# A minibinder on a Niabella PDZ domain-containing protein, change by change

The surface this binder covers is made of the end of a helix, the loop that follows it, a neighbouring turn and parts of nearby strands. It belongs to a PDZ domain-containing protein from Niabella, and the sequence used may be just one domain of that protein.

Target sequence: MDSFGVQKPSLKKLAHQPAIPALTIMTGDVSNIKPVDFLGGLIKSVDGLGDRSAYGLPDENGVIVINEGKGLLEQSKLHAKDVILMADGKKIESVKELLDIYHTLKNFNSIINLSIIRGQQQMEIKLKIK

Starting binder, a helical minibinder of 82 residues: MREFRRRYRQLSQQYDQVLQNYQQYSRQQLEQHYDQLERQQQQLLRFLIRRYGFDPRVFKKLEPYFMRLNRKMDELERIIRQ

The binder meets this surface with its second and third helices and the loop between them. Every target residue discussed is numbered 87 or higher, so lower numbers always belong to the binder. All structures and outcomes here are computed predictions, and none is a laboratory measurement. Each design is made from, and compared with, the best one so far, called the parent sequence.

## L45->R and R46->L

Q: Briefly, what do L45->R and R46->L do to predicted binding?

A: They impair it severely. In the parent sequence, L45 on helix 2 rests against target L105, F108 and N109, while R46 only grazes N113. The new design cannot be placed reliably on the target. Pushing a charge into a greasy patch is a plausible cause, but the changes come together, so neither can be blamed alone. Both are dropped.

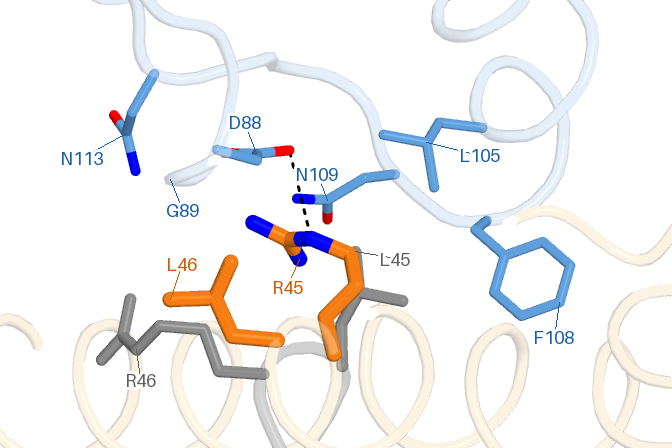
L45->R and R46->L near target D88, L105, F108 and N113, with old side chains in gray, new ones in orange and target residues in blue. These views use one predicted model apiece and draw its polar contacts as dashes; the description keeps to bonds found in a majority of the models.

## D35->E and R46->H

Q: Is complex formation predicted to be favoured or disfavoured by D35->E and R46->H?

A: Strongly favoured. Position 35 on helix 2 makes no lasting contact with the target as either residue. R46 only brushed N113, whereas H46 lies against target D88 and hydrogen-bonds to it. Elsewhere, binder E38 gains a backbone hydrogen bond with N109 and contact with I111, and Q41 settles against N109. A compact histidine pairing with the carboxylate is the likelier explanation, though it is not tested alone. Both changes enter the parent sequence.

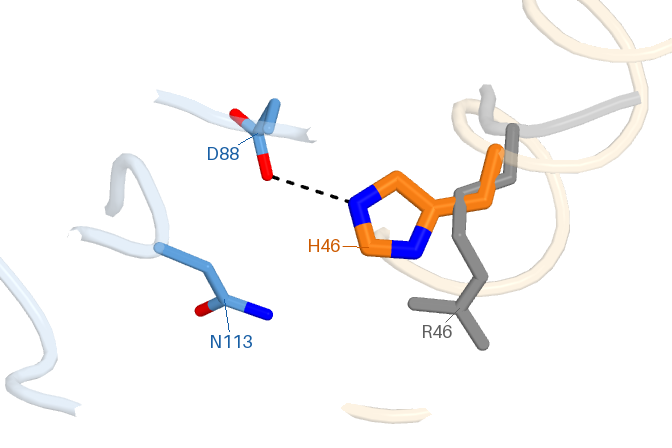
R46->H beside target D88 and N113.

## L62->F

Q: Does L62->F damage predicted binding to the target?

A: It doesn't; predicted binding improves. Position 62 on helix 3 only skims target F108, before and after, so the contacts don't explain the gain. The larger ring may fill space between the binder's helices and steady its binding face. F62 joins the parent sequence.

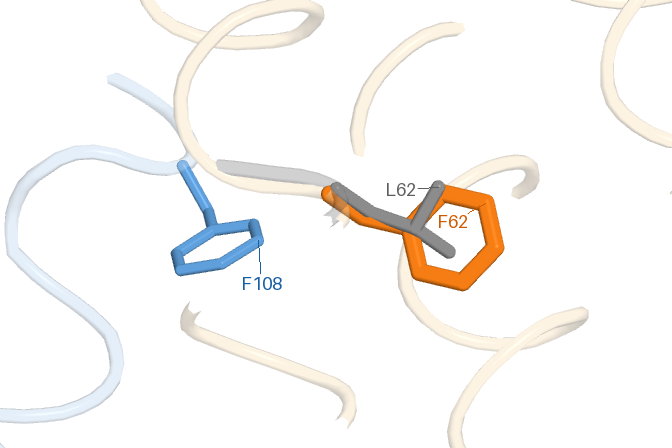
L62->F with target F108.

## F59->I and P64->K

Q: Is the design with F59->I and P64->K worth pursuing for binding?

A: No, it is predicted to bind far worse. F59 on helix 3 spans target T104, L105 and F108, but isoleucine reaches only F108. Position 64 stays clear of the target either way. Binder Q41 and N70 pick up hydrogen bonds, while E38 loses its backbone bond with N109. Poorer hydrophobic coverage probably matters, although replacing proline could also alter the helix. Neither change is kept.

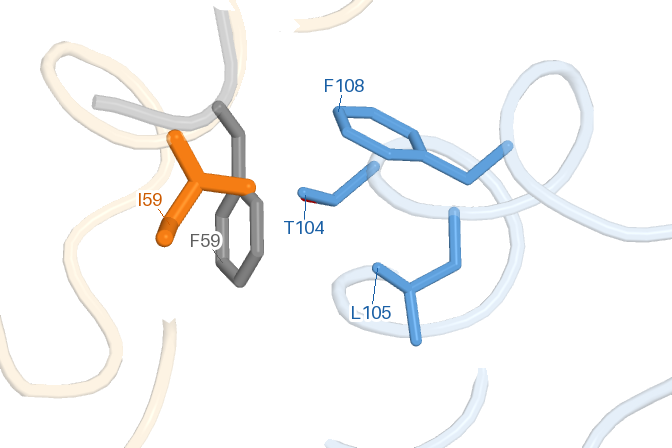
F59->I against target T104, L105 and F108.

## Q41->M

Q: In brief, how does Q41->M affect predicted binding?

A: It impairs it greatly. Q41 on helix 2 hydrogen-bonds to the backbone of target F108 and leans on N109. Methionine cannot supply that bond and hardly meets either residue. E38 also loses its backbone bond with N109, and a new bond from binder N70 to the F108 backbone evidently does not compensate. The exposed loop backbone seems to need a polar partner here, and Q41 stays.

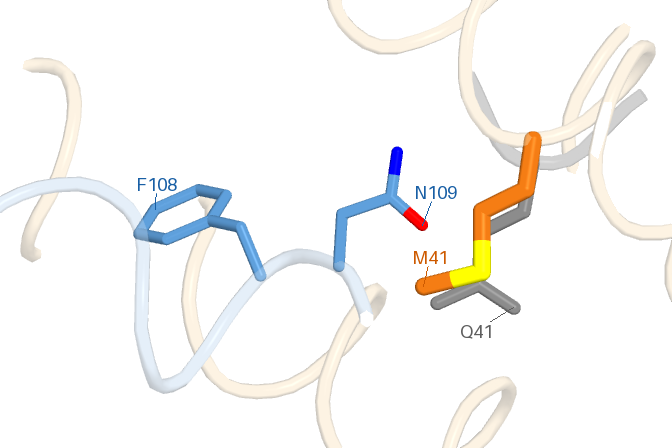
Q41->M beside target F108 and N109.

## F59->M and M67->Q

Q: Do the predictions favour or disfavour complex formation with F59->M and M67->Q?

A: They disfavour it heavily. On helix 3 of the parent sequence, F59 covers target T104, L105 and F108, and M67 lies against N107. With both replaced, no dependable arrangement of the complex emerges. Like isoleucine, methionine may be a poor substitute for a broad, rigid ring, but the glutamine could contribute too. Both changes are discarded.

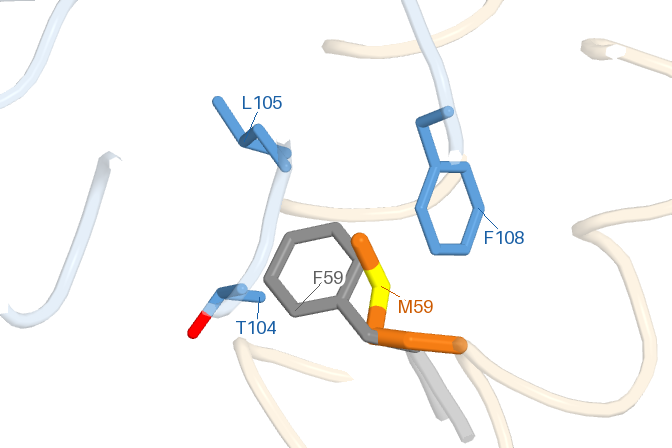
F59->M near target T104, L105 and F108.

## F62->D

Q: Is F62->D expected to damage binding?

A: It is; predicted binding suffers badly. Aspartate, like phenylalanine, is only in glancing contact with target F108, and binder F54 loses touch with G89. So small a difference at the interface hardly accounts for the result. A short, charged side chain may instead disturb the binder's own hydrophobic packing. F62 remains.

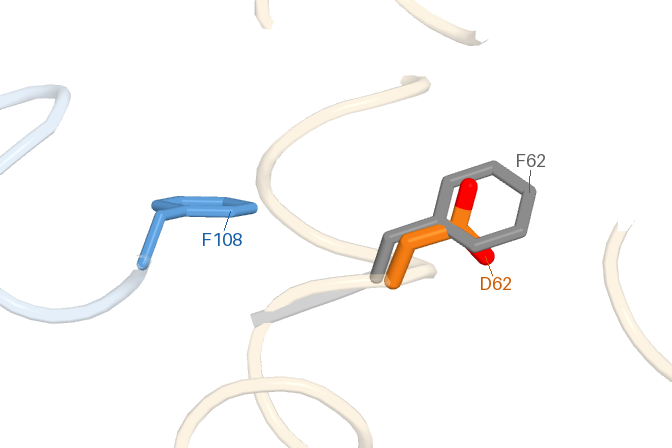
F62->D with target F108.

## F62->V

Q: Is the F62->V design worth pursuing for binding?

A: No, its predicted binding is far weaker. Valine actually makes firmer contact with target F108, yet E38 loses its backbone bond with N109 and Q41 slips off that same residue. Phenylalanine outperforms leucine, valine and aspartate here, which suggests that hydrophobic bulk supporting the helices matters more than touching the target. The parent sequence stands.

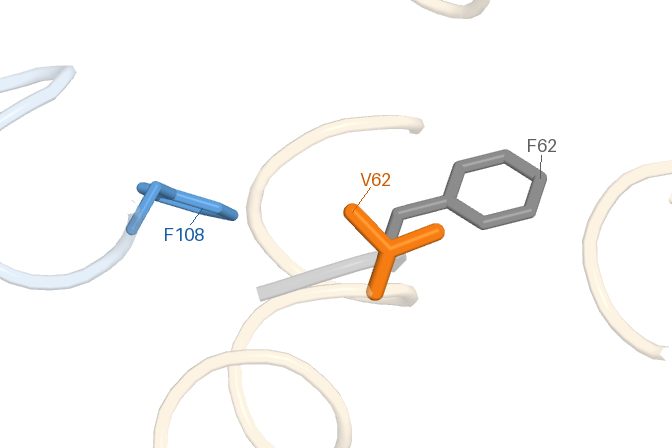
F62->V with target F108.

## F54->Y and E63->P

Q: Briefly, what happens to predicted binding with F54->Y and E63->P?

A: It falls sharply. In the parent sequence, F54 in the binder's loop nestles against target G89, K90 and I101, while E63 on helix 3 hydrogen-bonds to N107 and touches F108. The new design has no trustworthy position on the target. Tyrosine adds a hydroxyl to a mostly nonpolar contact, and proline removes a hydrogen-bonding side chain and may distort the helix. Either could be responsible, and neither is retained.

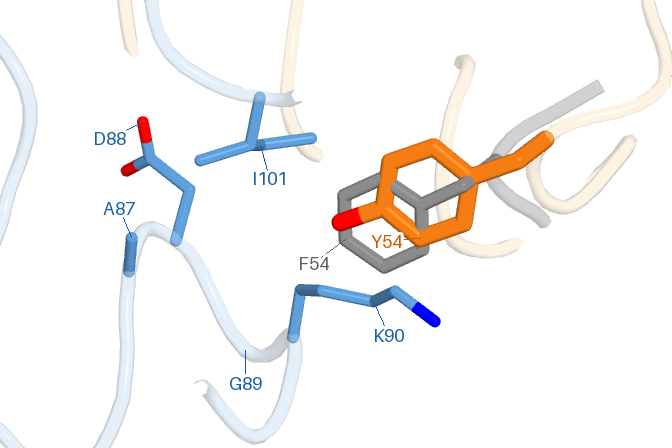
F54->Y laid onto the earlier design's pose, near target G89, K90 and I101.

## E63->K

Q: Is complex formation computed to be favoured or disfavoured by E63->K?

A: Strongly disfavoured. Glutamate lies along target N107 and F108 and can accept a hydrogen bond from the N107 amide. Lysine reverses the charge and can only donate, and with it the binder's placement becomes uncertain. Losing the acceptor is a reasonable explanation. E63 is kept.

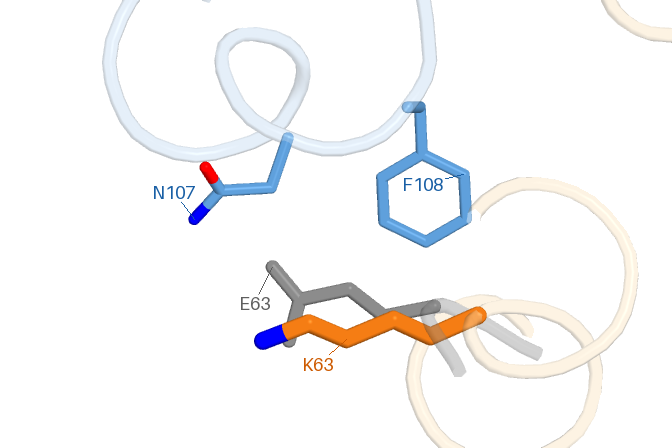
E63->K beside target N107 and F108.

## E38->D

Q: Does E38->D harm predicted binding?

A: It does, and by a wide margin. E38 on helix 2 makes a backbone hydrogen bond with target N109, bonds to S110 and rests on I111. Aspartate keeps the charge but is one carbon shorter, and manages only a faint contact with S110. Binder Q42 also loses its hydrogen bond to D88. Charge without reach appears insufficient, so the change is dropped.

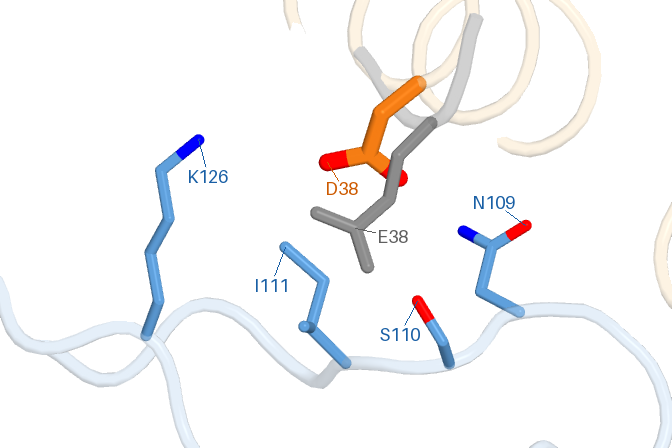
E38->D near target N109, S110, I111 and K126.

## L45->W

Q: Is the L45->W design worth pursuing for binding?

A: No, it is expected to bind much worse. Leucine fits against target L105 and F108, whereas the tryptophan design finds no convincing fit. Tryptophan is hydrophobic too, so its bulk is the likely problem. Together with the earlier arginine design, this suggests a snug site for a medium-sized nonpolar side chain. L45 stays.

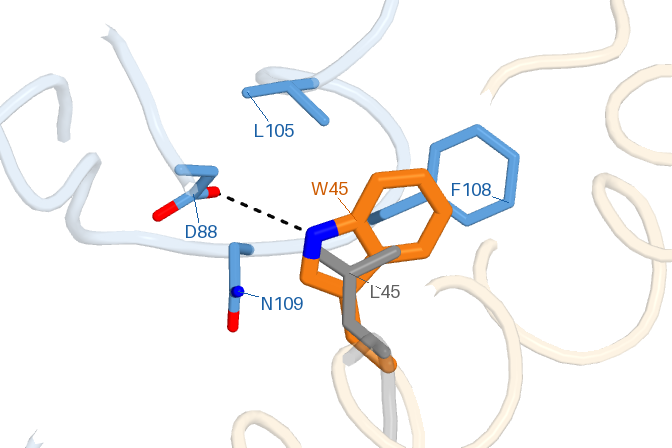
L45->W near target D88, L105, F108 and N109.

## F54->Q

Q: In short, what does F54->Q do to predicted binding?

A: It impairs it drastically. The phenylalanine ring sits against target G89, K90 and I101, and with glutamine the complex can no longer be modelled with confidence. A flexible amide presumably cannot replace a flat, nonpolar face against isoleucine and the hydrocarbon stem of lysine. This time the change comes alone, so position 54 itself matters, and F54 is retained.

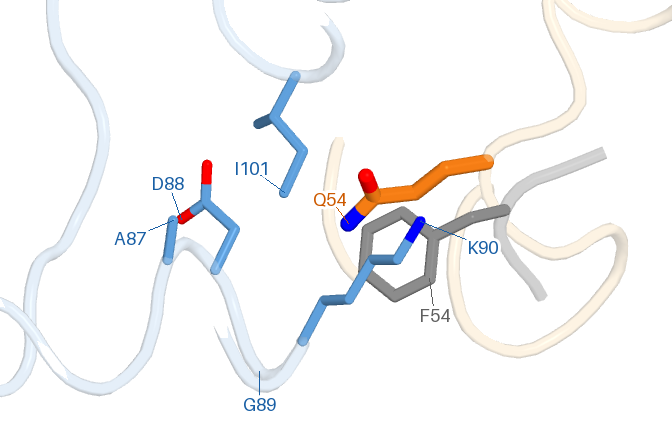
F54->Q near target G89, K90 and I101.

## F54->W and F66->W

Q: Are F54->W and F66->W predicted to favour or disfavour complex formation?

A: To disfavour it strongly. In the parent sequence, F54 occupies the site at target G89, K90 and I101, and F66 on helix 3 presses on F108. Enlarging both rings leaves no reliable binding geometry. Crowding is plausible at either place, but this design cannot tell us which. Both phenylalanines remain.

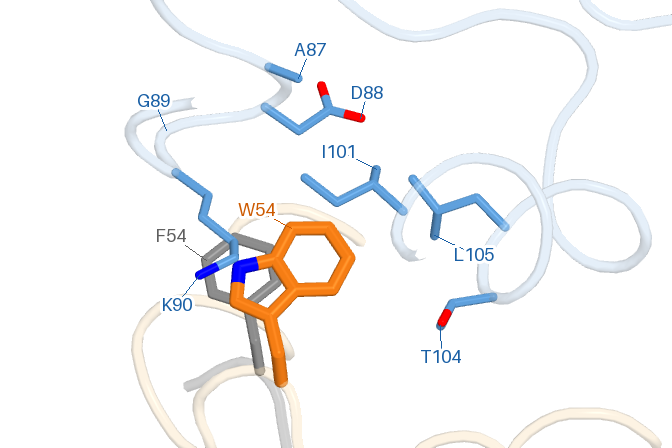
F54->W near target G89, K90, I101 and L105.

## E63->L

Q: Is E63->L predicted to damage binding?

A: It is, severely. Leucine might offer a greasy surface to target F108, but it cannot make glutamate's hydrogen bond to N107, and the binder's position becomes unresolved. Proline, lysine and leucine all lack a side-chain acceptor, which points to that bond as the feature worth having. The parent sequence keeps E63.

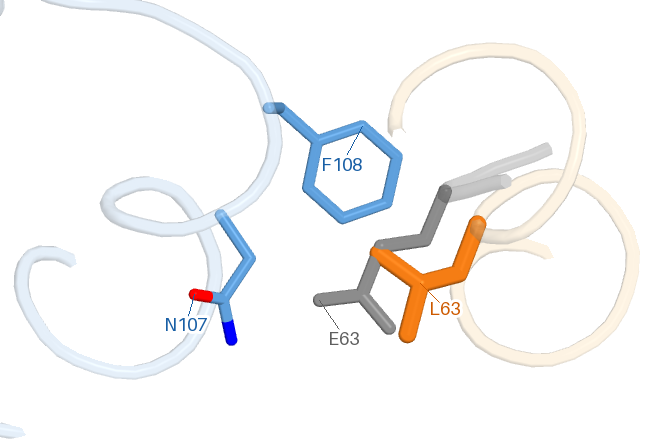
E63->L beside target N107 and F108.

## Q41->L

Q: Is the Q41->L design worth pursuing for binding?

A: No, its modelled binding is much poorer. Like methionine, leucine gives up the hydrogen bond to the target F108 backbone and scarcely reaches F108 or N109. Binder N70 again bonds to that backbone and F54 gains contact with L105, but E38 loses its backbone bond with N109 and M67 leaves N107. The repeated pattern supports the need for a polar side chain, and Q41 stays.

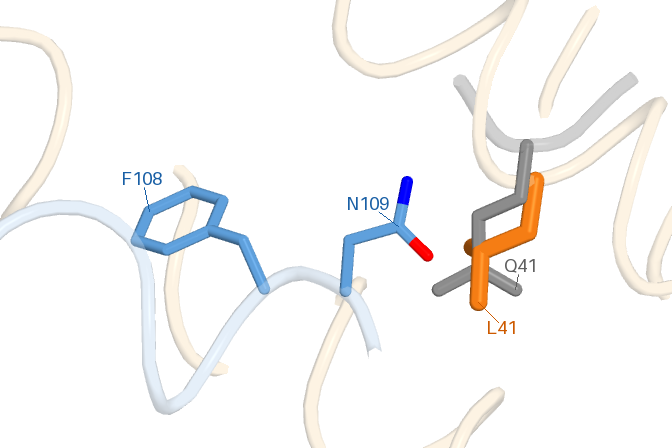
Q41->L beside target F108 and N109.

## Q41->H and N70->T

Q: Briefly, how do Q41->H and N70->T affect predicted binding?

A: They impair it, though less severely than the nonpolar replacements at 41. Histidine preserves the bond to the target F108 backbone and the contact with N109, which may explain the milder loss. On helix 3, N70 bonded to the N107 backbone, whereas T70 bonds to the backbone of F108 and N109. Binder D74 gains a bond to S110, and E38 trades its bonds with N109 and S110 for a salt bridge to K126. New bonds therefore need not add up to a better design. The two effects cannot be separated, and neither change is kept.

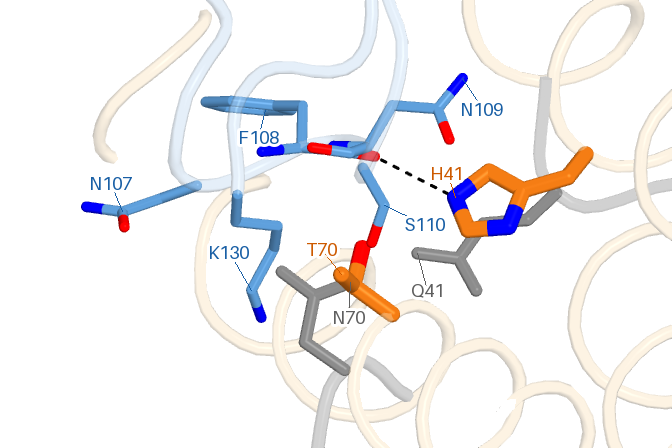
Q41->H and N70->T along target N107, F108, N109 and S110.

## E38->Q and M67->Y

Q: Is complex formation expected to be favoured or disfavoured by E38->Q and M67->Y?

A: Heavily disfavoured. In the parent sequence, E38 engages target N109, S110 and I111, and M67 touches N107. The new design yields no credible docked structure. Glutamine keeps the length of glutamate without its charge, and tyrosine is bulkier and stiffer than methionine, so either might upset the fit along the loop. Both are discarded.

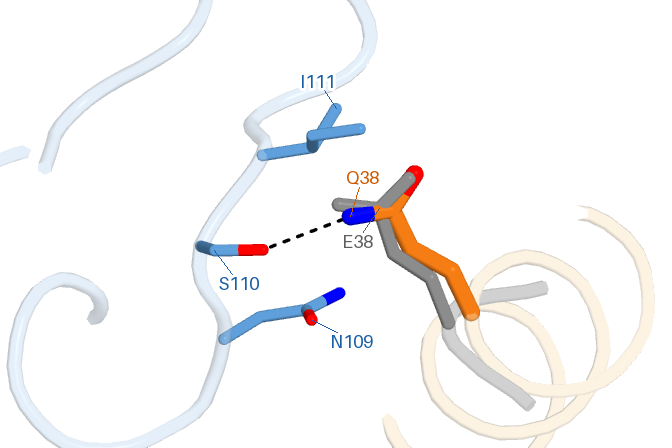
E38->Q near target N109, S110 and I111.

## E38->K

Q: Does E38->K damage predicted binding?

A: It does, greatly. Lysine loses glutamate's hydrogen bonds and its contact with target I111, merely brushing S110. Binder Q41 leaves N109, and F54 shifts from G89 toward L105. Lysine has length without a carboxylate, and aspartate has a carboxylate without length, so this site seems to need both. E38 remains.

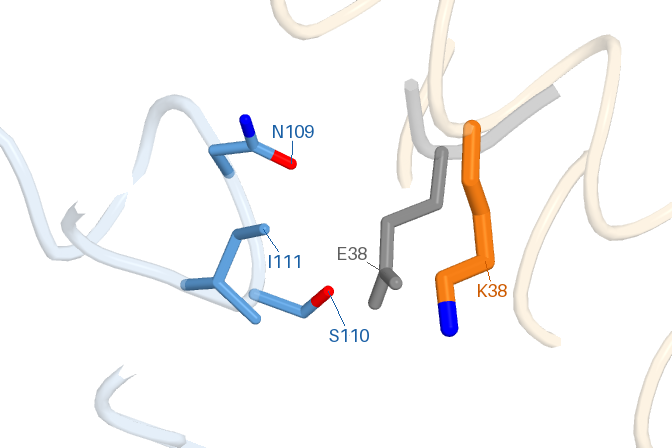
E38->K near target N109, S110 and I111.

## What this target wants from a binder

The best design overall carries D35->E, R46->H and L62->F. It is predicted to bind far better than the starting binder, and its interface is modelled with confidence.

Final sequence: MREFRRRYRQLSQQYDQVLQNYQQYSRQQLEQHYEQLERQQQQLLHFLIRRYGFDPRVFKKFEPYFMRLNRKMDELERIIRQ

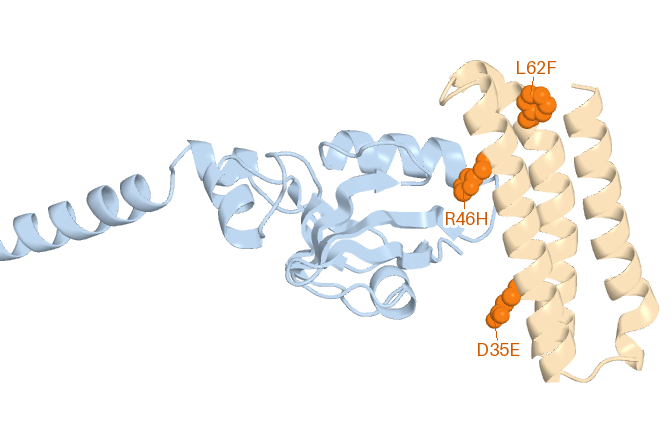
The whole final complex, with the target in pale blue, the binder in pale orange and the side chains that differ from the start as orange spheres.

The predictions favour a closely fitted hydrophobic centre. Binder L45, F59 and F66 gather around target F108, with L45 and F59 also covering L105, while F54 sits against G89, K90 and I101. Leucine suits position 45 and phenylalanine suits 54. The evidence for phenylalanine at 59 and 66 is less direct, since those positions change only alongside others. F62 helps while hardly meeting the target, probably by supporting the fold.

Around that centre, the predictions favour polar side chains of the right length facing the target loop from N107 to S110. That means glutamate at 38 for N109 and S110, glutamine at 41 for the F108 backbone, and glutamate at 63 for N107. Binder N70 bonds to the N107 backbone and Q42 to D88 and N109. H46 also bonds to D88, though it shares the credit for its gain with E35.

The changes to avoid, on these predictions, are an oversized side chain at 45, a polar one at 54, a small one at 62, nonpolar residues at 41 or 63, shortening at 38, and charge reversal at 38 or 63.